The binder covered a patch of an SH3 domain-containing protein from Cyanobacteriota, where a largely nonpolar stretch of strands lay beside a proline-bearing loop, with charged side chains around the edges. All structures and binding effects described here were computed, and none was measured.

Target: MLSFSQSKAFFIAAAFASLTFSLYSFPVFGKQQTLAPEKAKALEEKTKCSFINVKSGTVNIRKGPGDKYPVVVKLKRGDGVRAVSREGKWVKIAARTYGNPPNQTFEILDGWVSNQYINGCSEDQFDMWRK

Starting minibinder, 72 residues: DQAAYERLVREFLAFLREEIRRRRARGEHDPDAISFRELLAAFKRAHPEQAELAEKQREDLFIFMQKEIVKQ

Folding the sequences together gives this model.
Amino acid sequence: MLSFSQSKAFFIAAAFASLTFSLYSFPVFGKQQTLAPEKAKALEEKTKCSFINVKSGTVNIRKGPGDKYPVVVKLKRGDGVRAVSREGKWVKIAARTYGNPPNQTFEILDGWVSNQYINGCSEDQFDMWRK
Amino acid sequence: DQAAYERLVREFLAFLREEIRRRRARGEHDPDAISFRELLAAFKRAHPEQAELAEKQREDLFIFMQKEIVKQ
Repeated sequence: MLSFSQSKAFFIAAAFASLTFSLYSFPVFGKQQTLAPEKAKALEEKTKCSFINVKSGTVNIRKGPGDKYPVVVKLKRGDGVRAVSREGKWVKIAARTYGNPPNQTFEILDGWVSNQYINGCSEDQFDMWRK
Repeated sequence: DQAAYERLVREFLAFLREEIRRRRARGEHDPDAISFRELLAAFKRAHPEQAELAEKQREDLFIFMQKEIVKQ
């Protein structure tokens, strides 16, 4: 008596529940995203190639130009960044740089680094940041 | 020309590794002290056939130099 009608209801309910929970469970956006080529080119035109230069350990990237500003992320020796400007002993950056020439990519990273830990990718850019 | 570019990078990095080796033999163990400007000038003198391409690609060569120095 009536065992076959229960199977039909189970199939429909399971399919709907799976789809709806998947859409709402996704995590945080905005981290470690490679810029699209058009945005990457625009960023490249406004910024300078630079590198983190520390002998060992990590360097703090901060929300503002000073030791009292919160740390956004820590970077290591050789990590590539796009530098924007210098205010005293602090350099503003706008992105991480990945890969090798000529096919490097960028991911947004807004922050500030002490100028003692950043080198430019040419002698002129080196002087701009450090000296 | 992709082949010329790749040859340039390979030969420039070989030149850098030789300079690191020579400095270590003199007791100089900090490759961060190597001046890119002076290294590039010396490379162009030693490789006159690549000098124009090396100057054209100087930013790329600097990036490769920094990546190599980090490995040391």

The binder's third helix lay across the target's Cys49, Phe51 and Cys121 and against its Gly99–Pro102 loop. To one side, the binder's Asp30 and Asp32 faced the target's basic Lys55 and Arg77. This design served as the first running best.

## Candidate 1: A14R, D32F, V70A

The binder's Ala14, in helix 1, had no steady target contact; its loop residue Asp32 formed salt bridges with Lys55 and Arg77, and Val70 in helix 3 rested against Arg77. The candidate ranked lower. Phe32 lay against the target's Arg77 and Gly78, while Arg14 and Ala70 held no steady contact. Losing the salt bridges probably hurt, although the binder's Asp30 picked up Arg77.

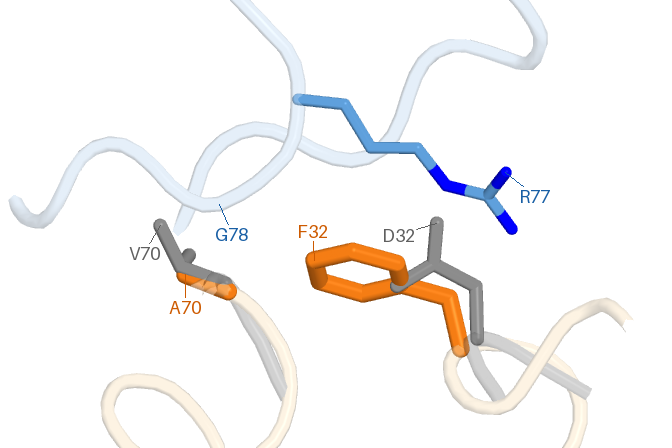
D32F and V70A near target Arg77 and Gly78, with the old binder laid onto the new pose (old side chains gray, new orange, target residues blue). The close-ups each come from a single predicted structure, whose polar contacts are dashed; the text counts only contacts that most of the models share.

## Candidate 2: F64Q

Phe64, in binder helix 3, leaned on the target's Asn100 and Pro101. Glutamine was predicted to impair binding severely. No reliable pose emerged, suggesting that a polar amide was a poor partner for the proline ring.

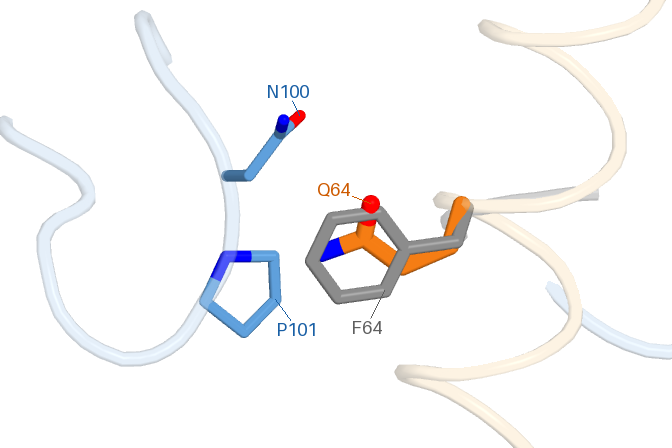
F64Q beside target Asn100 and Pro101.

## Candidate 3: E59K

The binder's Glu59, in helix 3, only grazed the target's Cys49, Cys121 and Gln125. With the charge reversed, the modelled interface deteriorated. Lysine still brushed Cys121 and Gln125, and such faint contacts did not explain the loss.

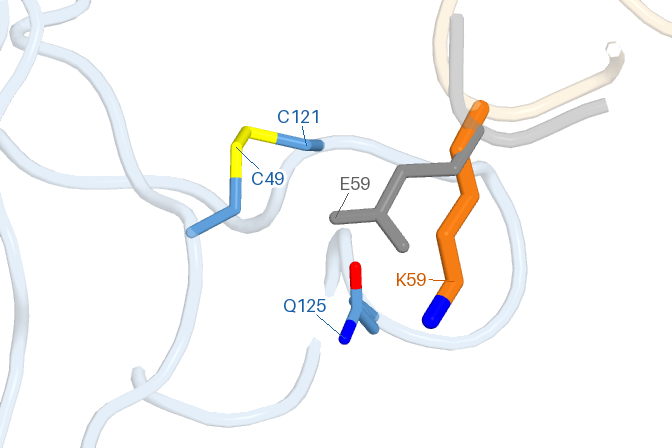
E59K near target Cys49, Cys121 and Gln125.

## Candidate 4: D32S, E59I, F64L

These mutations replaced the binder's salt-bridging Asp32, peripheral Glu59 and loop-facing Phe64. The result was less likely to bind, by the model, and could not be placed with confidence. Removing two carboxylates may have been responsible, though the effects were entangled.

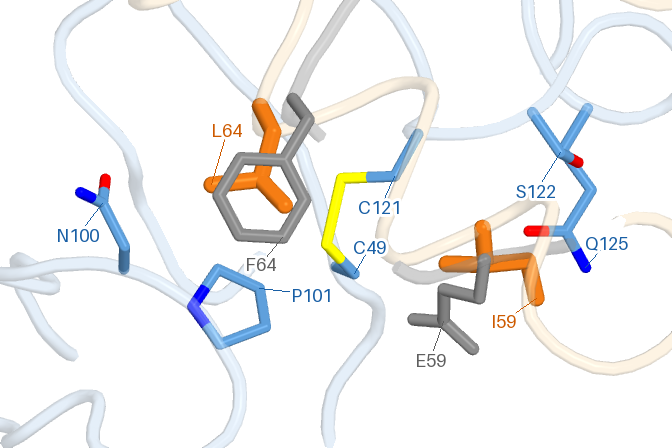
F64L and E59I with target residues including Cys49, Asn100, Pro101 and Cys121.

## Candidate 5: F64L

Here leucine alone replaced the binder ring that met the target's Asn100 and Pro101. The ranking was about unchanged, and the running best kept Phe64. Leucine preserved both contacts, so aromaticity seemed dispensable, which pointed to the other two mutations as the trouble in candidate 4.

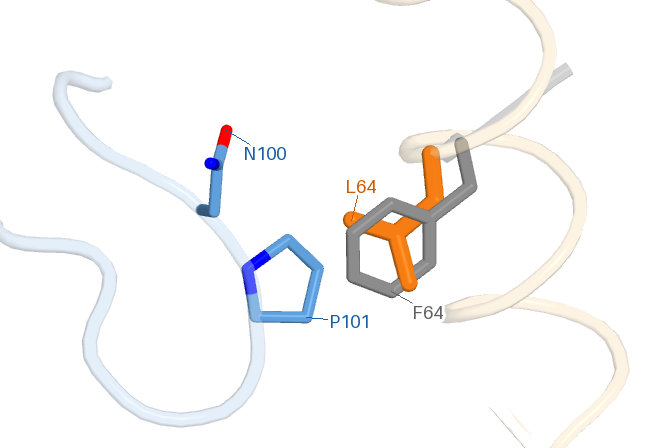
F64L beside target Asn100 and Pro101.

## Candidate 6: D60F, Q66M, K67T

In binder helix 3, Asp60 touched the target's Pro101, Gln66 met Phe51, and Lys67 lay along Asn100 while hydrogen bonding to the Gly99 backbone. The modelled interface deteriorated sharply, leaving no trustworthy pose. Threonine was probably too short to reach Gly99, but any of the three could have contributed.

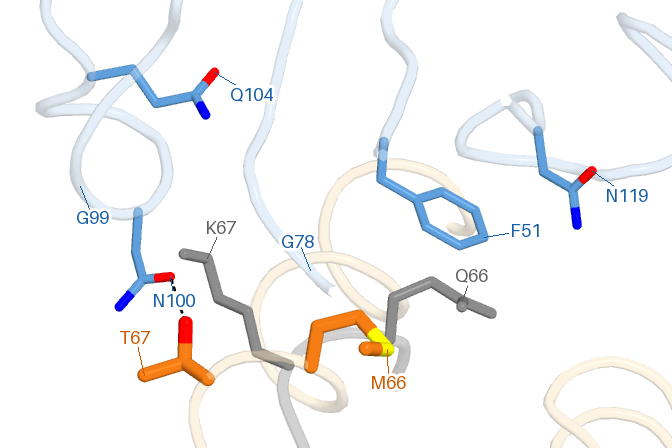
K67T and Q66M with target residues including Phe51, Gly99 and Asn100.

## Candidate 7: F62N, M65K, K67L

On the same helix, Phe62 covered the target's Cys121 and Ser122, Met65 had no steady partner, and Lys67 held Gly99 and Asn100. Together the mutations were predicted to impair binding. Asn62 met Phe51 and hydrogen bonded to the Cys121 backbone, Lys65 stayed unengaged, and Leu67 only skimmed Gly78 and Asn100. The lost bond to Gly99 may have outweighed the new one.

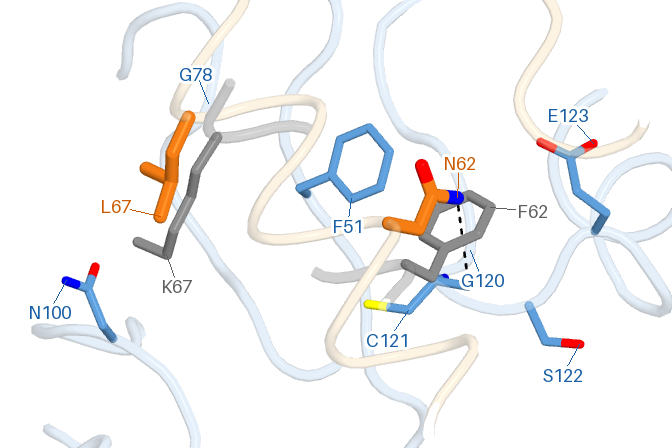
F62N and K67L with target residues including Phe51, Gly78, Asn100 and Cys121.

## Candidate 8: D32E, R37K, D60Y

The binder's Asp32 bridged Lys55 and Arg77, Asp60 touched Pro101, and Arg37 in helix 2 met the target's Glu123 through packing and a backbone hydrogen bond. This combination ranked lower. Tyr60 reached both Pro101 and Pro102, but Glu32 kept only the Arg77 bridge and Lys37 scarcely reached Glu123. Those polar losses plausibly cost more than the added packing returned.

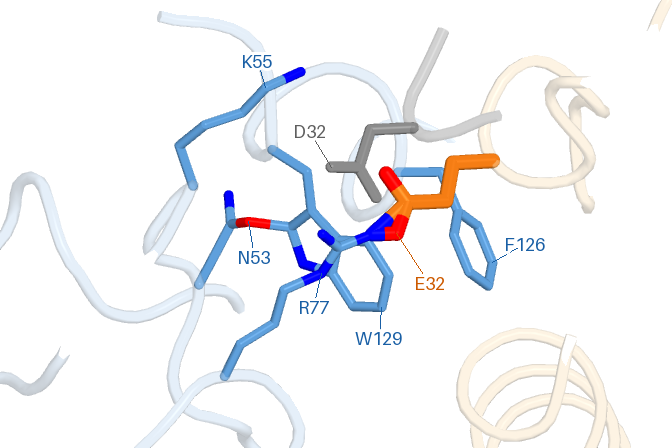
D32E with target residues including Asn53, Lys55 and Arg77.

## Candidate 9: D60E, F64A, I69M

The binder's Asp60 and Phe64 shared the target's Pro101, while Ile69, farther along helix 3, grazed Arg77. By the model, the candidate was far less likely to bind. Its pose was uncertain, perhaps chiefly because alanine left little surface to cover the proline.

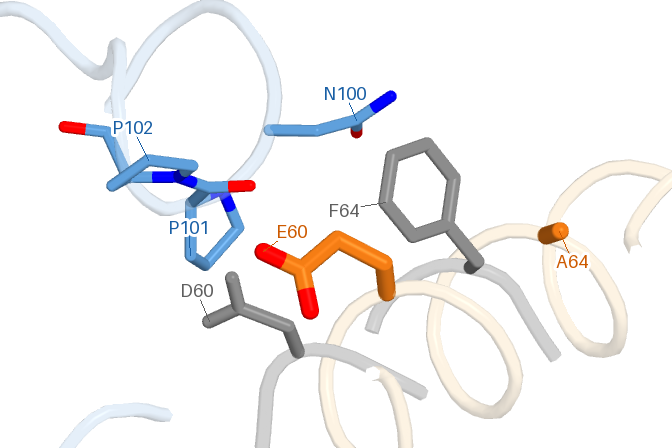
D60E and F64A beside target Asn100, Pro101 and Pro102.

## Candidate 10: Y5I, R37N, F62W

Tyr5 in binder helix 1 touched the target's Pro102, Arg37 met Glu123, and Phe62 covered Cys121 and Ser122. The candidate ranked far lower and had no dependable pose. Tryptophan may have crowded the surface around Cys121, although the other two mutations also altered contacting side chains.

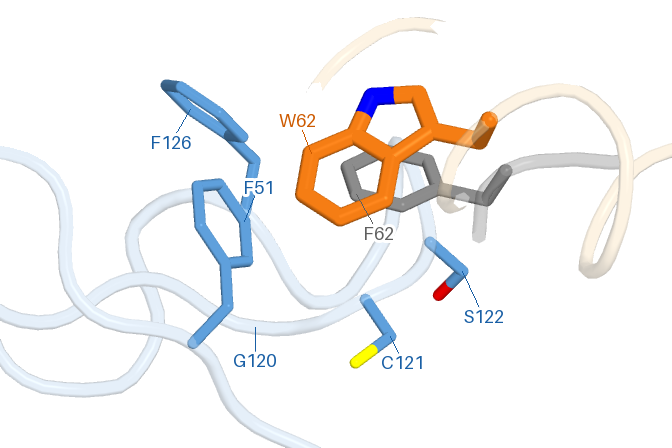
F62W with target residues including Phe51, Cys121 and Ser122.

## Candidate 11: I63L

Ile63, in binder helix 3, nestled among the target's Cys49, Phe51, Pro101 and Cys121. Its isomer was predicted to impair binding. Leucine retained only Pro101, and the binder's Lys67 lost its packing against Asn100. Moving the side-chain branch away from the backbone apparently spoiled the fit.

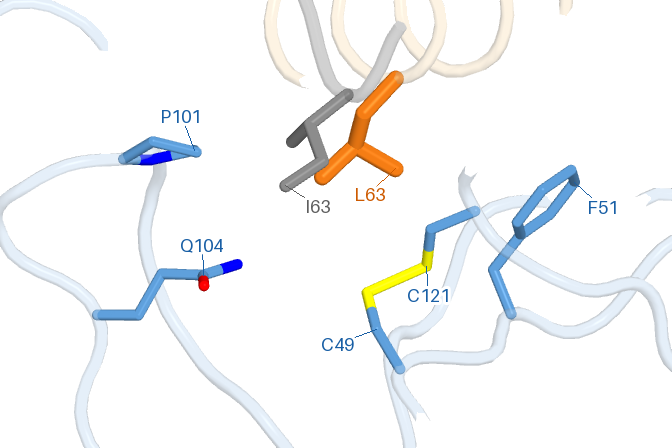
I63L among target Cys49, Phe51, Pro101, Gln104 and Cys121.

## Candidate 12: F62N, F64R, V70I

The binder's Phe62 sat on Cys121 and Ser122, Phe64 on Asn100 and Pro101, and Val70 on Arg77. The modelled interface deteriorated. In a shifted pose, Asn62 hydrogen bonded to the target backbone at Cys121 and Glu123, Ile70 kept Arg77, and binder residues 35–37 gained bonds to Asp124. Arg64, however, lost Pro101, which the extra hydrogen bonds may not have offset.

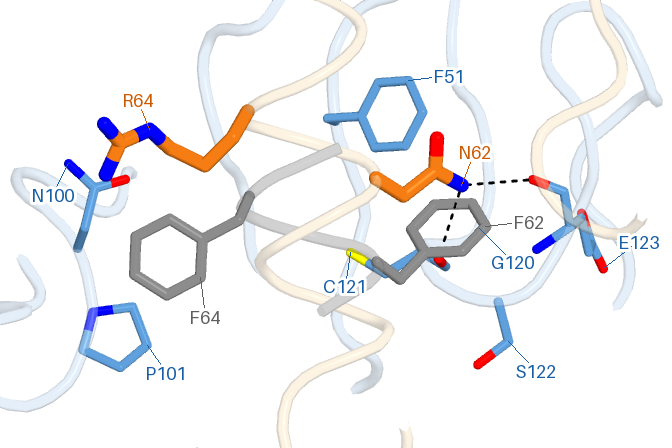
F62N and F64R with target residues including Asn100, Pro101, Cys121 and Glu123.

## Candidate 13: E59Y

Tyrosine replaced the binder glutamate that brushed the target's Cys49, Cys121 and Gln125. Binding became much less likely, by the model, with no convincing pose. The original contacts offered little explanation; lost charge and added bulk were both possible causes.

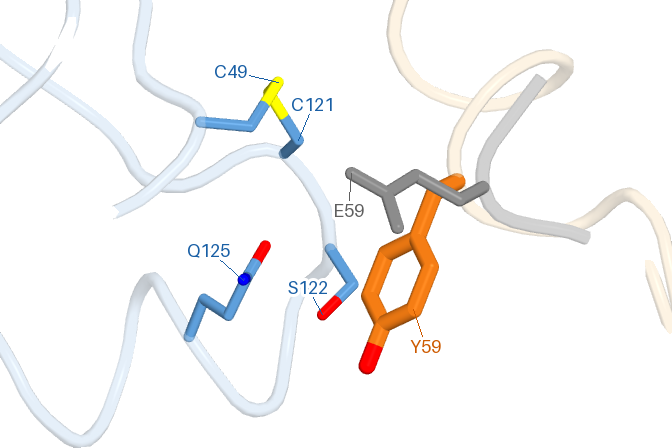
E59Y near target Cys49, Cys121, Ser122 and Gln125.

## Candidate 14: D32N

This mutation neutralized the binder's Asp32, partner of the target's Lys55 and Arg77, while preserving its shape. It ranked lower, leaving the starting design as the running best. Asparagine hydrogen bonded to Arg77 but formed neither salt bridge, implying that the charge itself mattered.

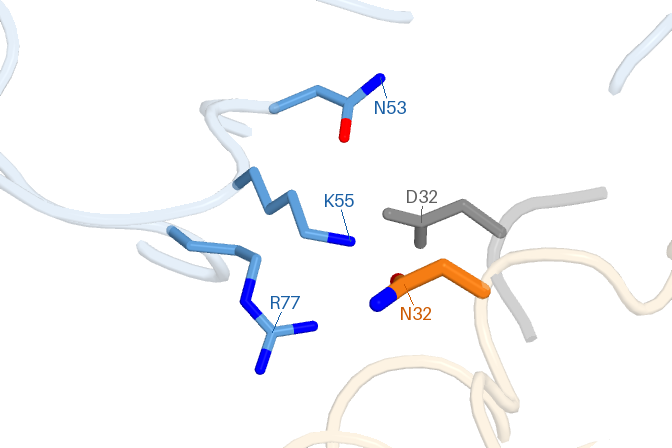
D32N near target Asn53, Lys55 and Arg77.

## Candidate 15: F62V

The binder's Phe62 ring, over the target's Cys121 and Ser122, gave way to valine. This was predicted to improve binding and became the running best. Val62 kept Cys121, and the binder's Glu59 gained a salt bridge to the target's Arg82, though Arg37 lost its packing against Glu123. A smaller side chain perhaps let the helix settle more comfortably.

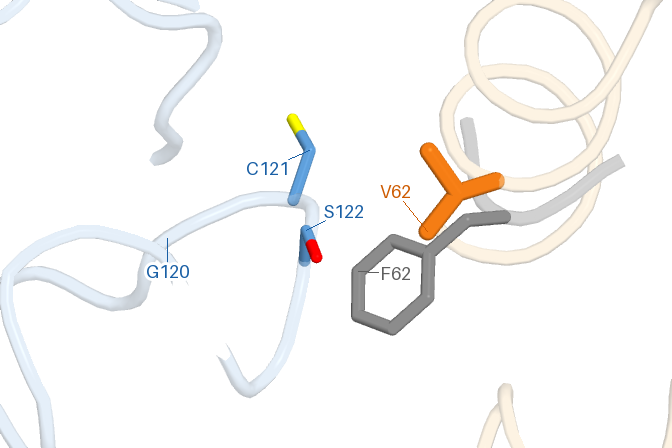
F62V beside target Gly120, Cys121 and Ser122.

## Candidate 16: F64W

With Val62 in place, tryptophan replaced the binder's Phe64 against the target's Asn100 and Pro101. Predicted binding hardly changed, and the mutation was not kept. The pose shifted, both contacts survived, and the binder's Lys67 gained a hydrogen bond to Asn100. The loop seemed to accept various large hydrophobic partners.

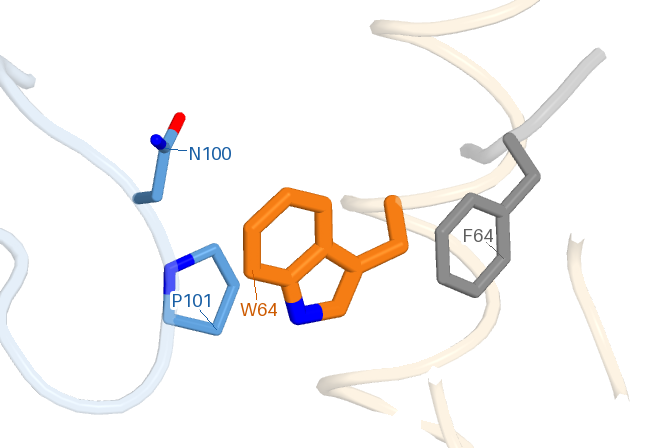
F64W beside target Asn100 and Pro101.

## Candidate 17: I63V, F64W, V70A

In the running best, Ile63 touched the target's Cys49, Pro101 and Gln104, Phe64 met Asn100 and Pro101, and Val70 met Arg77. The modelled interface improved, and all three mutations were carried forward. Val63 retained only Pro101, while Trp64 and Ala70 kept their predecessors' partners. As the pose shifted, the binder's Ser35 and Arg37 gained contacts with Glu123 and Val62 reached Ser122, but Glu59 lost Cys49 and Arg82. Since F64W alone had been neutral, the gain probably involved one or both smaller side chains, possibly in concert with tryptophan.

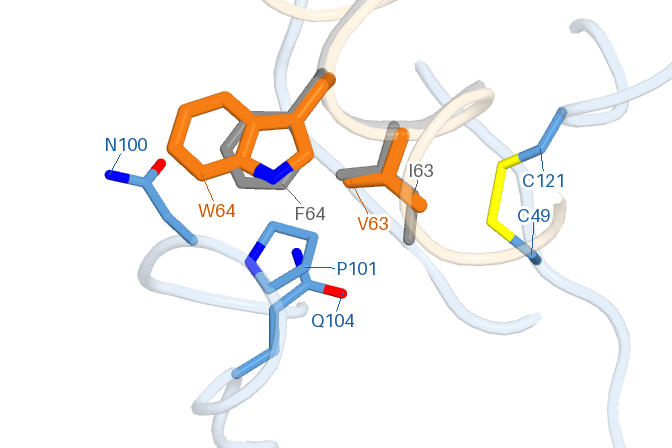
I63V and F64W among target Cys49, Asn100, Pro101, Gln104 and Cys121.

## Candidate 18: Q66R

The binder's Gln66 rested against the target's Phe51. With arginine there, the candidate ranked higher and became the running best. Arg66 kept Phe51, added packing against Cys121 and hydrogen bonded to that residue's backbone, although the binder's Arg37 lost its packing against Glu123. Arginine likely suited the site by laying its long stem over nonpolar surface while its tip reached a backbone carbonyl.

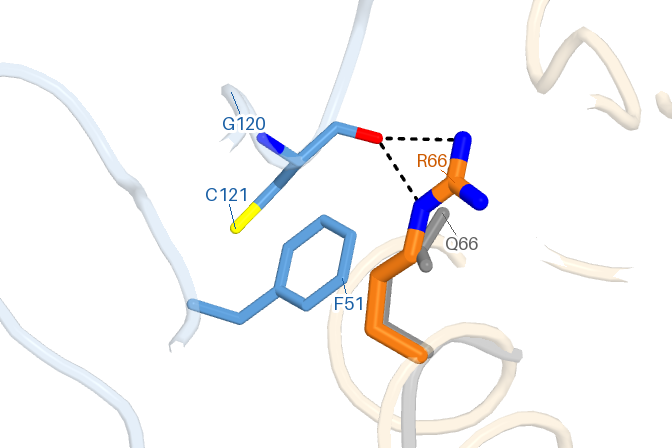
Q66R beside target Phe51, Gly120 and Cys121.

## The resulting design

Candidate 18 was the best overall, carrying F62V, I63V, F64W, Q66R and V70A. It ranked far higher than the start, with a confidently predicted interface.

Final sequence: DQAAYERLVREFLAFLREEIRRRRARGEHDPDAISFRELLAAFKRAHPEQAELAEKQREDLVVWMRKEIAKQ

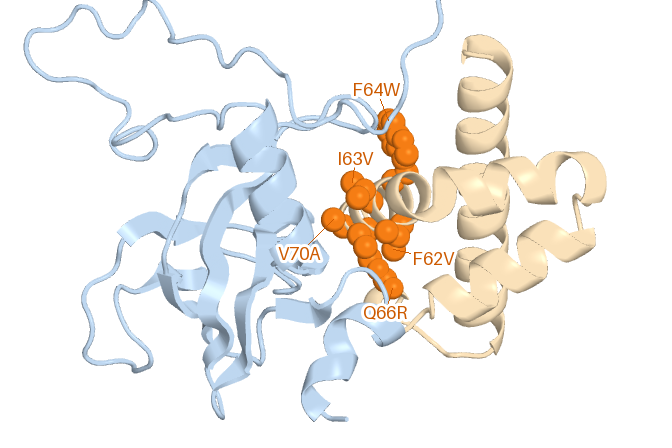
The whole final complex, with the target pale blue, the binder pale orange and side chains that differ from the start as orange spheres.

On binder helix 3, the predictions favored compact valine at 62 against the target's Cys121, a large hydrophobic residue at 64 against Asn100 and Pro101, and arginine at 66 spanning Phe51 and Cys121. Position 63 appeared to suit a beta-branched side chain, though valine there, like alanine at 70, was tested only in combination. Around this core, they favored aspartate at 32 for the target's Lys55 and Arg77. The binder's Lys67, bonded to the Gly99 backbone, also seemed worth keeping, although it was never changed alone.

The predictions argued against neutralizing binder position 32, placing leucine at 63, or using a polar or probably a very small residue at 64. They also disfavored lysine and especially tyrosine in place of Glu59, however marginal its contacts looked.